Side-chain swaps in a minibinder against a Hymenobacter VapC toxin

The surface covered by this binder was a largely hydrophobic, mostly helical patch with a few charged and polar side chains around it. It belongs to a type II toxin-antitoxin system VapC family toxin from Hymenobacter, and the sequence here may be one domain of that protein. All the structures and binding effects below were computed, and none was measured.

Target: MRALLDTNIIIEFWKKNPLMLRHLQVFVPNGFIISAATEAELIVGALNRADLQKIRQDLQLLEVLPLTPAISQLTSDLLVKYTLSHCLSFTDALIAATALHHRLPLFTLNRKDFHYIAGL

Starting binder, 70 residues: QSPYFSLLGLLIQLPKYAKKIVGSSKEEKEAKVERMKEFIKEVLGEEDEELYKVFLEIFENLIKEFEENQ

Here is the predicted structure of the unmutated complex.
């Protein structure tokens, strides 16, 4: 099974959360996929140069889906539709747009942040 | 391929090792399983028994899945 993983999934995995590992089991055969928005959030979260190097090493093991003009437009469309009604953030809109564009299910700890988005 | 020492690297490599085990003789299989258990302990450290058990469960499930697809 292929799915787009949101940022908190990666963070909880790095915390050695056994329940997270059990939830991720179904994705192991096909590898882990993240958006460029998640990649950026993980990099920004680095505590120091040594931590950044470990983060970058792990990012090389992930499939990172790049931002494209189509994803950019879809992000804007999602924000127009949901930012006032559901407080959809810029980062969450980018993640959702990436999942929708690639027709991937989104795996998240915060379903309330995404469940209202049509097609996701 | 170089061994991976990160937690994520370990998880991503499990399917590759499981595939090698499925194609192995009984004696080779036992040796490969033991090598994998040692590798998991190296990455996790000896004090995280619950996480170790979860990794072994995932590994065993992958072996079972690949055997069923033969």
């Amino acid at each position: 099974m292929r799915a787009l993983l949101d940022t908190n999934i990666i963070i909880e995995f790095w915390k050695k959360n056994p329940l997270m590992l059990r939830h991720l089991q179904v994705f192991v055969p096909n590898g882990f996929i993240i958006s460029a928005a998640t990649e950026a959030e993980l990099i920004v979260g680095a505590l120091n140069r040594a931590d950044l190097q470990k983060i970058r090493q792990d990012l090389q093991l992930l499939e990172v889906l790049p931002l494209t003009p189509a994803i950019s437009q879809l992000t804007s469309d999602l924000l127009v539709k949901y930012t006032l009604s559901h407080c959809l953030s810029f980062t969450d809109a980018l993640i959702a747009a990436t999942a929708l564009h690639h027709r991937l299910p989104l795996f998240t700890l915060n379903r309330k942040d995404f469940h209202y988005i049509a097609g996701l | 391929q170089s061994p991976y020492f990160s937690l994520l690297g370990l998880l991503i490599q499990l399917p590759k090792y499981a595939k090698k085990i499925v194609g192995s003789s009984k004696e080779e299989k036992e040796a490969k399983v033991e090598r994998m258990k040692e590798f998991i302990k190296e990455v996790l450290g000896e004090e995280d028994e619950e996480l170790y058990k979860v990794f072994l469960e995932i590994f065993e499930n992958l072996i079972k899945e690949f055997e069923e697809n033969q």

In the starting model, the binder's helix 1 laid L7, L8, L11, I12 and P15 against the target, over residues including F13, L21, V28, F32, L61 and L62. Its helix 3 ran along target K16, P18, L21, R22, Q25 and P29. The polar links were hydrogen bonds from binder S6 to target D58 and from binder N61 to target Q25, and a salt bridge from binder E57 to target R22.

Every swap below was on the binder. Each variant was built from, and compared with, the best design up to that point, which I call the incumbent.

1. With L8→K + E50→S + E57→F in place, predicted binding was weaker than for the starting design. The variant could not be placed reliably on the target, so only the old contacts offer clues. L8 in helix 1 had sat among target F13, F32, D58, L61 and L62, while in helix 3, E50 had touched target P18 and E57 had paired with target R22. Putting a charge in a greasy site and removing a salt bridge were both plausible costs, but they could not be separated. The starting design stayed.

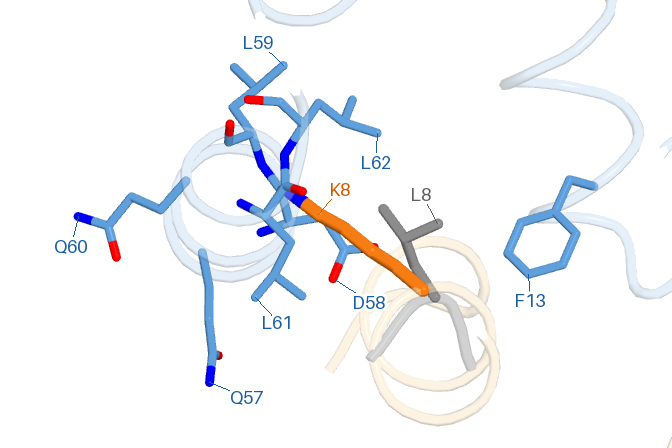
L8→K near target F13, D58, L61 and L62, with the variant overlaid on the earlier pose; in the close-ups, the old side chain is gray, the new one orange and the target's residues blue. These views use one predicted model apiece and draw its polar contacts as dashes; a bond that most other predictions lack is treated as absent in the text.

2. When it came to Q1→S + Y4→D + I58→V, predicted binding got better. Positions 1 and 4, in the binder's opening loop, had no lasting contact with the target before or after. In helix 3, valine kept the isoleucine's contacts with target L21 and Q25 despite being a carbon smaller, and binder I12 picked up target F32. The helices may have settled a little differently, though no single swap could be credited. All three were carried forward.

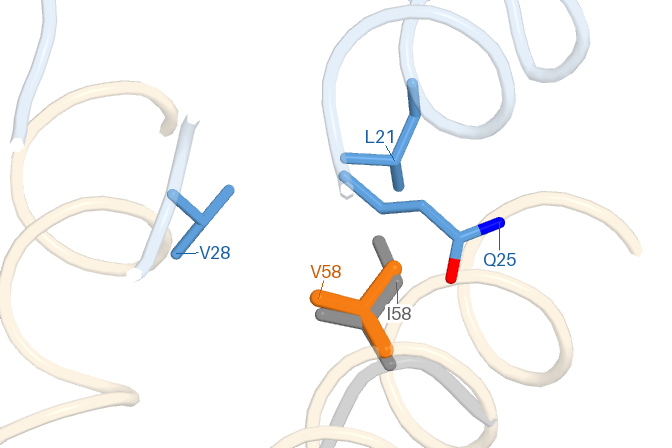
I58→V beside target L21, Q25 and V28.

3. P3→A + F55→Y moved predicted binding up relative to the incumbent. Position 3 in the loop stayed clear of the target. In helix 3, tyrosine rested on target L21 just as phenylalanine had, preserving the aromatic ring while adding a hydroxyl, and binder V58 lost touch with L21. These contacts did not explain the gain. This variant became the incumbent.

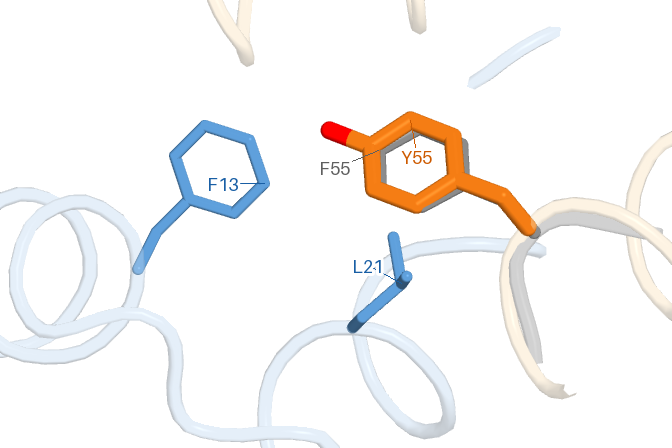
F55→Y with target F13 and L21.

4. With L8→M + V54→A + E65→Y, the binder was predicted to rank alongside the incumbent. Methionine kept target F13, D58 and L62 and reached I10, but let go of F32 and L61. In helix 3, A54 held the valine's contacts with target L21 and R22 and added P18, while Y65 lay against target P29, which the glutamate had only grazed. A salt bridge that the incumbent made between binder loop residue D48 and target K16 disappeared. Gains and losses may have cancelled, and nothing was kept.

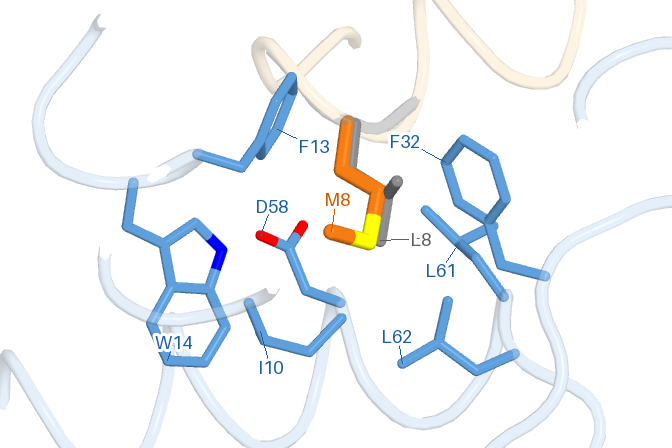
L8→M among target I10, F13, F32, D58, L61 and L62.

5. L8→H + L11→I + V58→S strongly disfavored binding in the prediction, and no dependable complex emerged. L8 had filled the site around target F13 and F32, its helix 1 neighbor L11 had bridged target F13, L21, V28 and F32, and V58 had touched target Q25. Histidine and serine made two of those positions more polar, while isoleucine moved a branch closer to the backbone at the third. Poorer hydrophobic packing was a reasonable guess, and the variant was dropped.

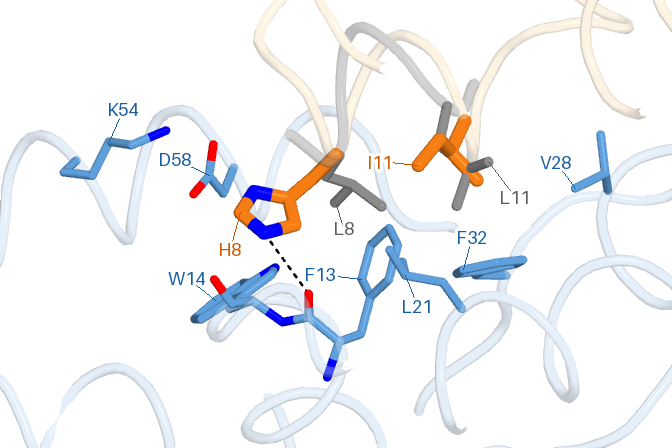
L8→H + L11→I near target F13, L21, V28, F32 and D58.

6. With L7→N alone, binding was predicted to be weaker than for the incumbent. This helix 1 leucine had packed against target F13 and K16, and asparagine only brushed them. Lysine has a long hydrocarbon stem, so together with a phenylalanine ring it offers a fairly nonpolar surface, which a polar amide probably covered poorly. Because the swap came alone, the loss could be tied to position 7. Leucine stayed.

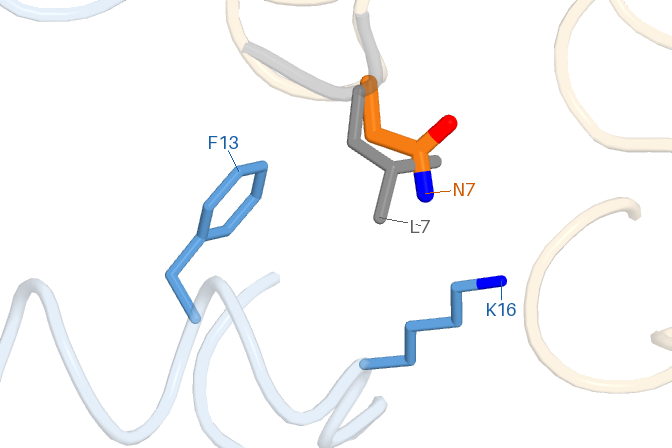
L7→N next to target F13 and K16.

7. As for L8→M by itself, predicted binding stayed about where it was. Methionine retained target F13, D58 and L62 but not F32 or L61, and binder I12 also came off F32. A flexible nonpolar side chain of similar size was evidently an acceptable substitute for leucine, with no advantage of its own. The incumbent was unchanged.

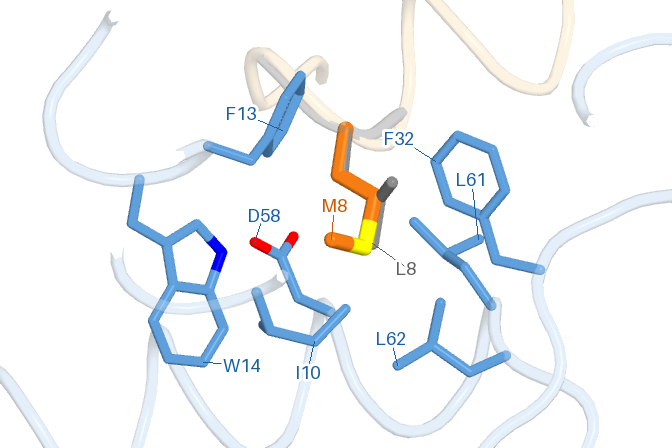
L8→M with target F13, F32, D58, L61 and L62 around it.

8. L8→M + E65→Y + F66→Y sent computed binding up against the incumbent. This time methionine kept all the leucine's partners, target F13, F32, D58, L61 and L62. Near the end of helix 3, Y65 packed against target P29, and Y66 grazed it where phenylalanine had made no consistent contact. Aromatic rings stack well on proline, and L8→M alone had been neutral, so the tyrosines may have helped. Neither was tested alone, however, and E65→Y had also been part of the neutral variant 4. All three swaps were kept.

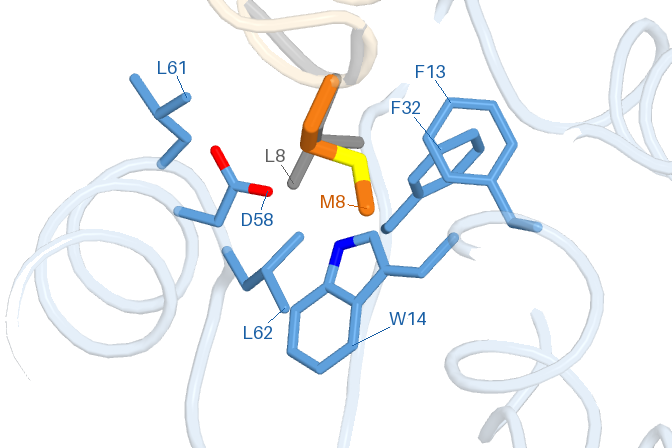
L8→M amid target F13, W14, F32, D58, L61 and L62.

9. With M8→P + I12→D, the binder was predicted to rank far below the incumbent. Proline held on to target F13 and D58 but lost F32, L61 and L62. Aspartate pressed against target L61, which the isoleucine had only skimmed in the incumbent, bringing a charge to a nonpolar side chain. Binder L7 lost target F13 and the D48 bridge to target K16 broke, although binder L51 gained target P18. An underfilled site, a helix disturbed by proline and a poorly hydrated charge could all have contributed. Both swaps were discarded.

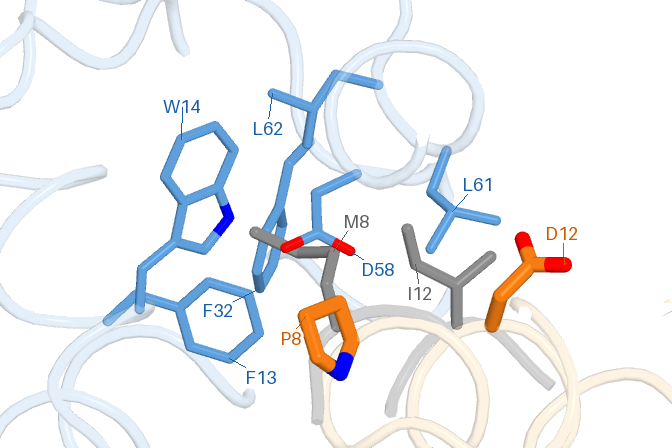
M8→P + I12→D facing target F13, F32, D58, L61 and L62.

10. E68→A had an essentially neutral influence on predicted binding. Neither side chain at this position, at the far end of helix 3, made a lasting contact with the target, so there was presumably little to gain or lose. The incumbent kept its glutamate.

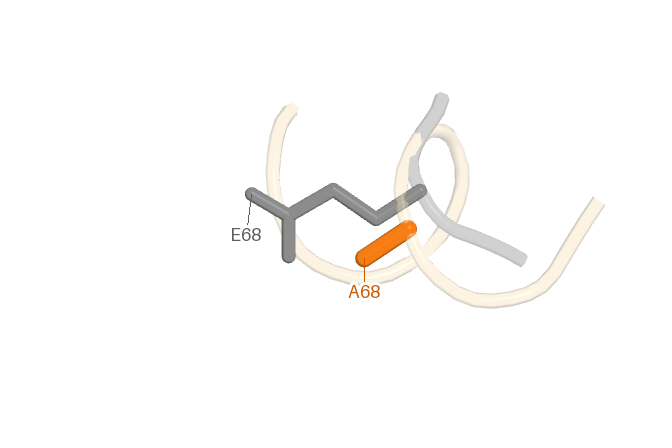
E68→A, with no target residue near enough to be drawn.

11. With L11→H + I12→F + D48→Y in place, predicted binding was far weaker than for the incumbent, and the binder found no convincing position. L11 had covered target F13, L21, V28 and F32, I12 had lightly touched target L61, and D48 had paired with target K16. The variant put a polar ring in the middle of the hydrophobic patch, added bulk next to it and removed a complementary charge. Any of these might have hurt, and none was kept.

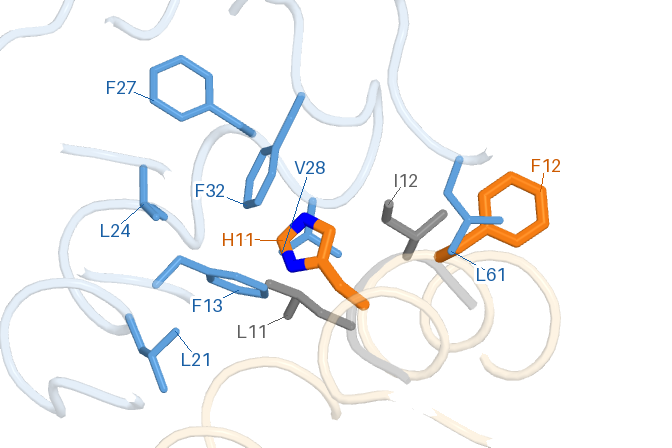
L11→H + I12→F near target F13, L21, V28, F32 and L61.

12. When it came to S6→N + L51→K + V54→F, predicted binding got much worse, with no trustworthy model of the complex. S6, just ahead of helix 1, had hydrogen-bonded to target D58. In helix 3, L51 had leaned on target K16, and V54 on target L21 and R22. Lysine risked repelling K16, phenylalanine may have been too large for the valine's space, and asparagine may not have reproduced the serine's bond. The incumbent stood.

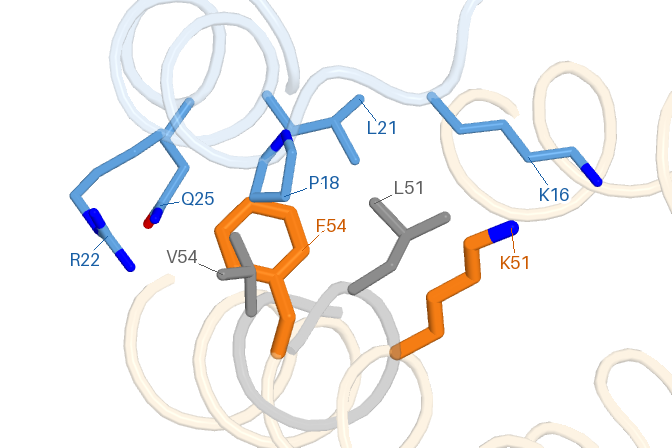
V54→F + L51→K beside target K16, P18, L21 and R22.

13. D4→F + L51→Y + V58→Q took predicted binding far down from the incumbent, again leaving the binder's placement uncertain. D4 had made only a glancing contact with target Q57, whereas L51 had packed on target K16 and V58 on target L21 and Q25. Exchanging those helix 3 aliphatics for larger, more polar side chains may have stopped the helix lying flush, though the loop swap could not be ruled out. The variant was set aside.

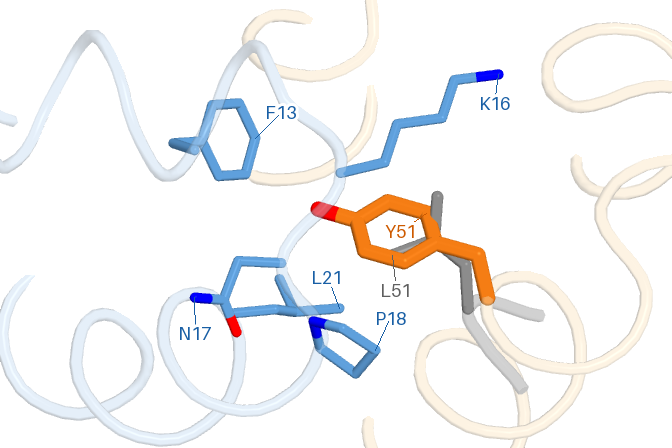
L51→Y near target F13, K16, P18 and L21.

14. With S6→Y + V54→Y + L62→R, the binder was expected to rank far below the incumbent, and its binding mode could not be pinned down. Bulky rings replaced both the serine that bonded to target D58 and the valine tucked against target L21 and R22. Binder L62 in helix 3 had covered target V28 and P29, a nonpolar spot with little to offer an arginine's charge. Crowding and mismatched polarity were plausible causes. Nothing was carried forward.

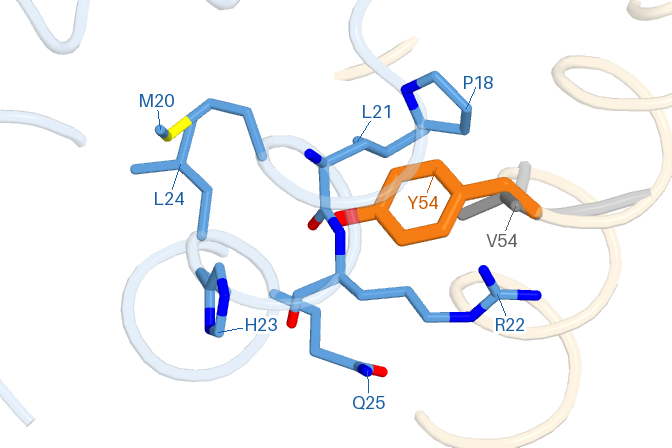
V54→Y by target P18, L21, R22 and Q25, with the variant overlaid on the earlier pose.

15. S6→W + M8→L + V54→D heavily disfavored predicted binding and gave no reliable complex. M8→L restored a residue that had suited the site around target F13 and F32 in earlier incumbents, so the other two swaps were likelier suspects. Tryptophan removed the small hydroxyl that bonded to target D58. Aspartate at 54 might in principle have paired with target R22, but it also put a charge where valine had covered target L21. The incumbent remained.

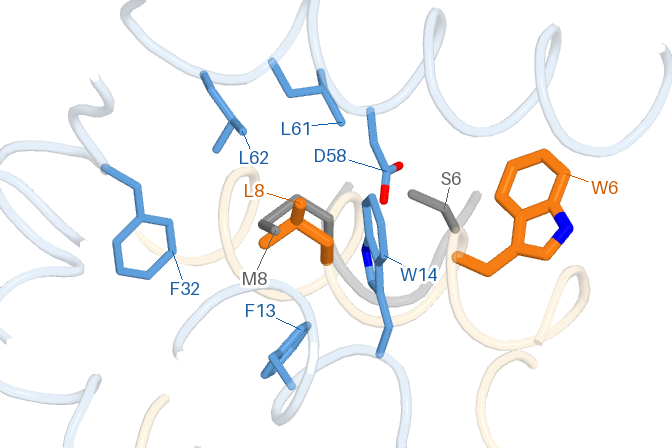
M8→L + S6→W with target F13, F32, D58, L61 and L62.

16. With L11→M + E57→L + Y66→L in place, computed binding was much weaker than for the incumbent. M11 kept target F13, V28 and F32 but missed L21. L57 only brushed target R22 and could not form the glutamate's salt bridge, and L66 gave up the tyrosine's light contact with target P29. Elsewhere, binder L7, D48 and Y55 lost target F13, K16 and L21 respectively, while binder V54 gained target P18. The pattern suggested a loosened fit across both helices, even though every new side chain was hydrophobic. None was retained.

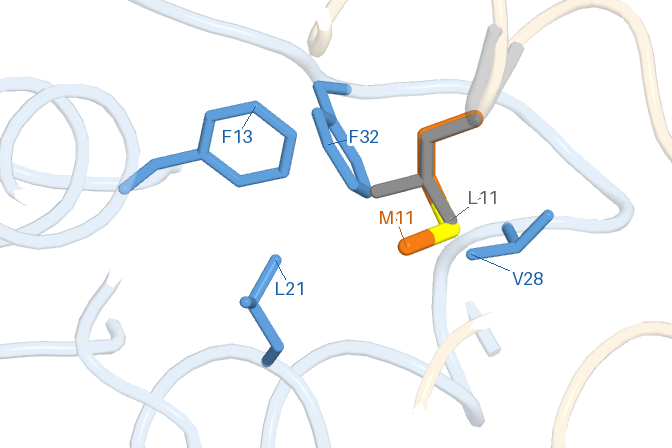
L11→M among target F13, L21, V28 and F32.

17. As for P15→G, predicted binding improved. This helix 1 proline had packed on target V28, which glycine hardly touched, and binder M8 lost its contact with target D58. The gain belonged to this one swap, but the contacts did not account for it. Removing proline's rigid ring may have let the helix sit more comfortably, although glycine is itself a poor helix former. This became the new incumbent.

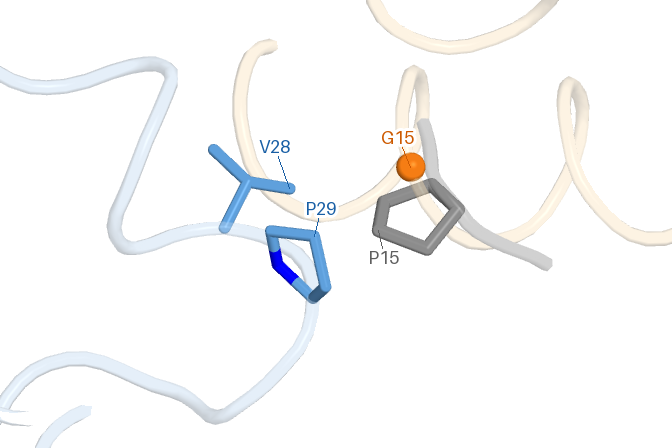
P15→G next to target V28 and P29.

18. L51→R + V54→A + E57→L brought predicted binding down relative to the incumbent. R51 still packed on target K16 but placed a positive charge close to it. A54 lost target R22 and only skimmed L21, and L57 gave up both the packing and the salt bridge with R22. Binder M8 regained target D58. Since V54→A had appeared in a neutral variant, the poorer charge match along helix 3 seemed the likelier problem. The swaps were dropped.

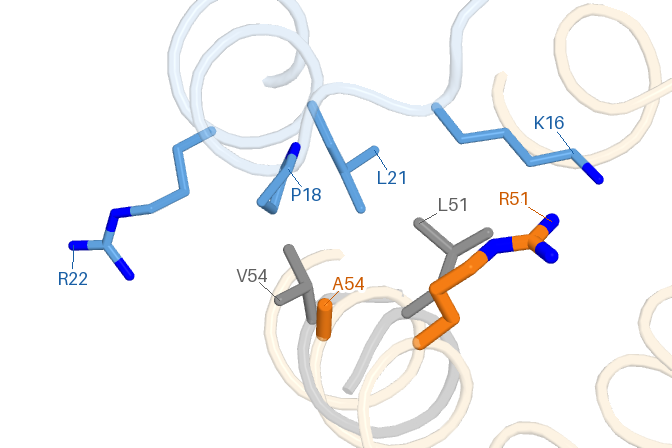
L51→R + V54→A near target K16, P18, L21 and R22.

19. With I12→V + V54→A + E68→A, the binder was predicted to rank about level with the incumbent. V12 kept target F32 but no longer reached L61, and A54 traded target L21 and R22 for P18. Position 68 stayed off the target, and binder M8 touched target D58 again. Smaller nonpolar side chains at 12 and 54 appeared tolerable in this combination, but the incumbent was kept.

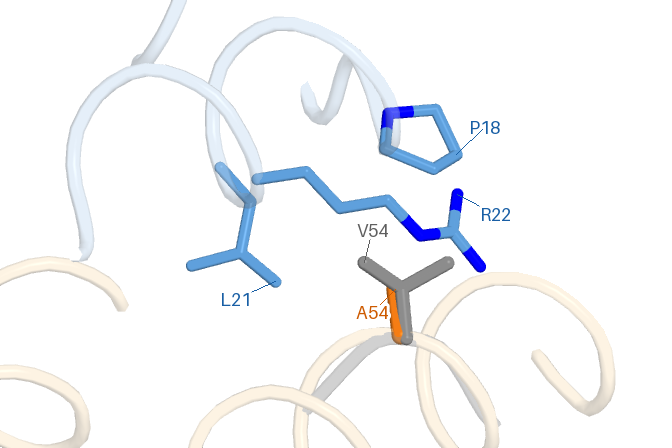
V54→A with target P18, L21 and R22.

The best design overall was variant 17, which carried Q1→S + P3→A + Y4→D + L8→M + P15→G + F55→Y + I58→V + E65→Y + F66→Y. It was predicted to bind far better than the starting design, and its interface was modelled with confidence.

Final binder: SSADFSLMGLLIQLGKYAKKIVGSSKEEKEAKVERMKEFIKEVLGEEDEELYKVYLEVFENLIKYYEENQ

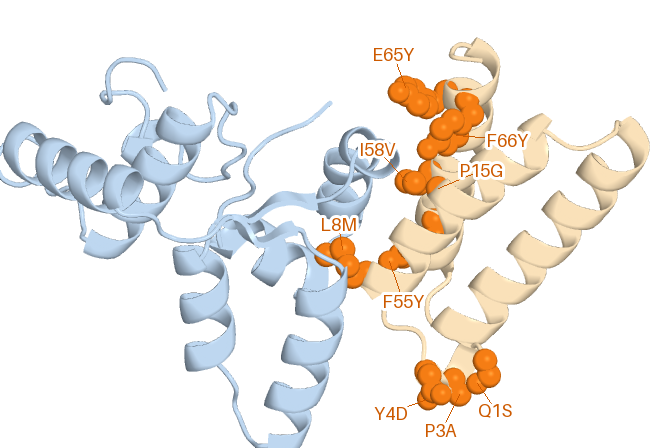
The whole final complex, with the target in pale blue, the binder in pale orange and the side chains that differ from the start as orange spheres.

For this target, the predictions favored a closely fitted nonpolar face on helix 1. That meant leucine at binder position 7 against target F13 and K16, leucine or methionine at 8 among target F13, F32, L61 and L62, leucine at 11 across target F13, L21, V28 and F32, and isoleucine or valine at 12 by target F32. Glycine was preferred to proline at 15, for reasons that remained unclear.

On helix 3, the predictions favored L51 against target K16, a small nonpolar residue at 54, and V58 by target L21 and Q25. The best design also had Y55 on target L21, and L62, Y65 and Y66 around target P29. It kept the polar links from binder S6, E57 and N61 to target D58, R22 and Q25 respectively, though N61 was never varied.

The predictions argued against polar or charged side chains at binder positions 7, 8, 11 and 12, proline at 8, bulky rings or aspartate at 54, and positive charge at 51 beside target K16. Every variant that replaced S6, L11 or E57 also had weaker predicted binding. Most of these warnings came from swaps made in groups, so they are less certain than the single-swap preferences for leucine over asparagine at 7 and glycine over proline at 15.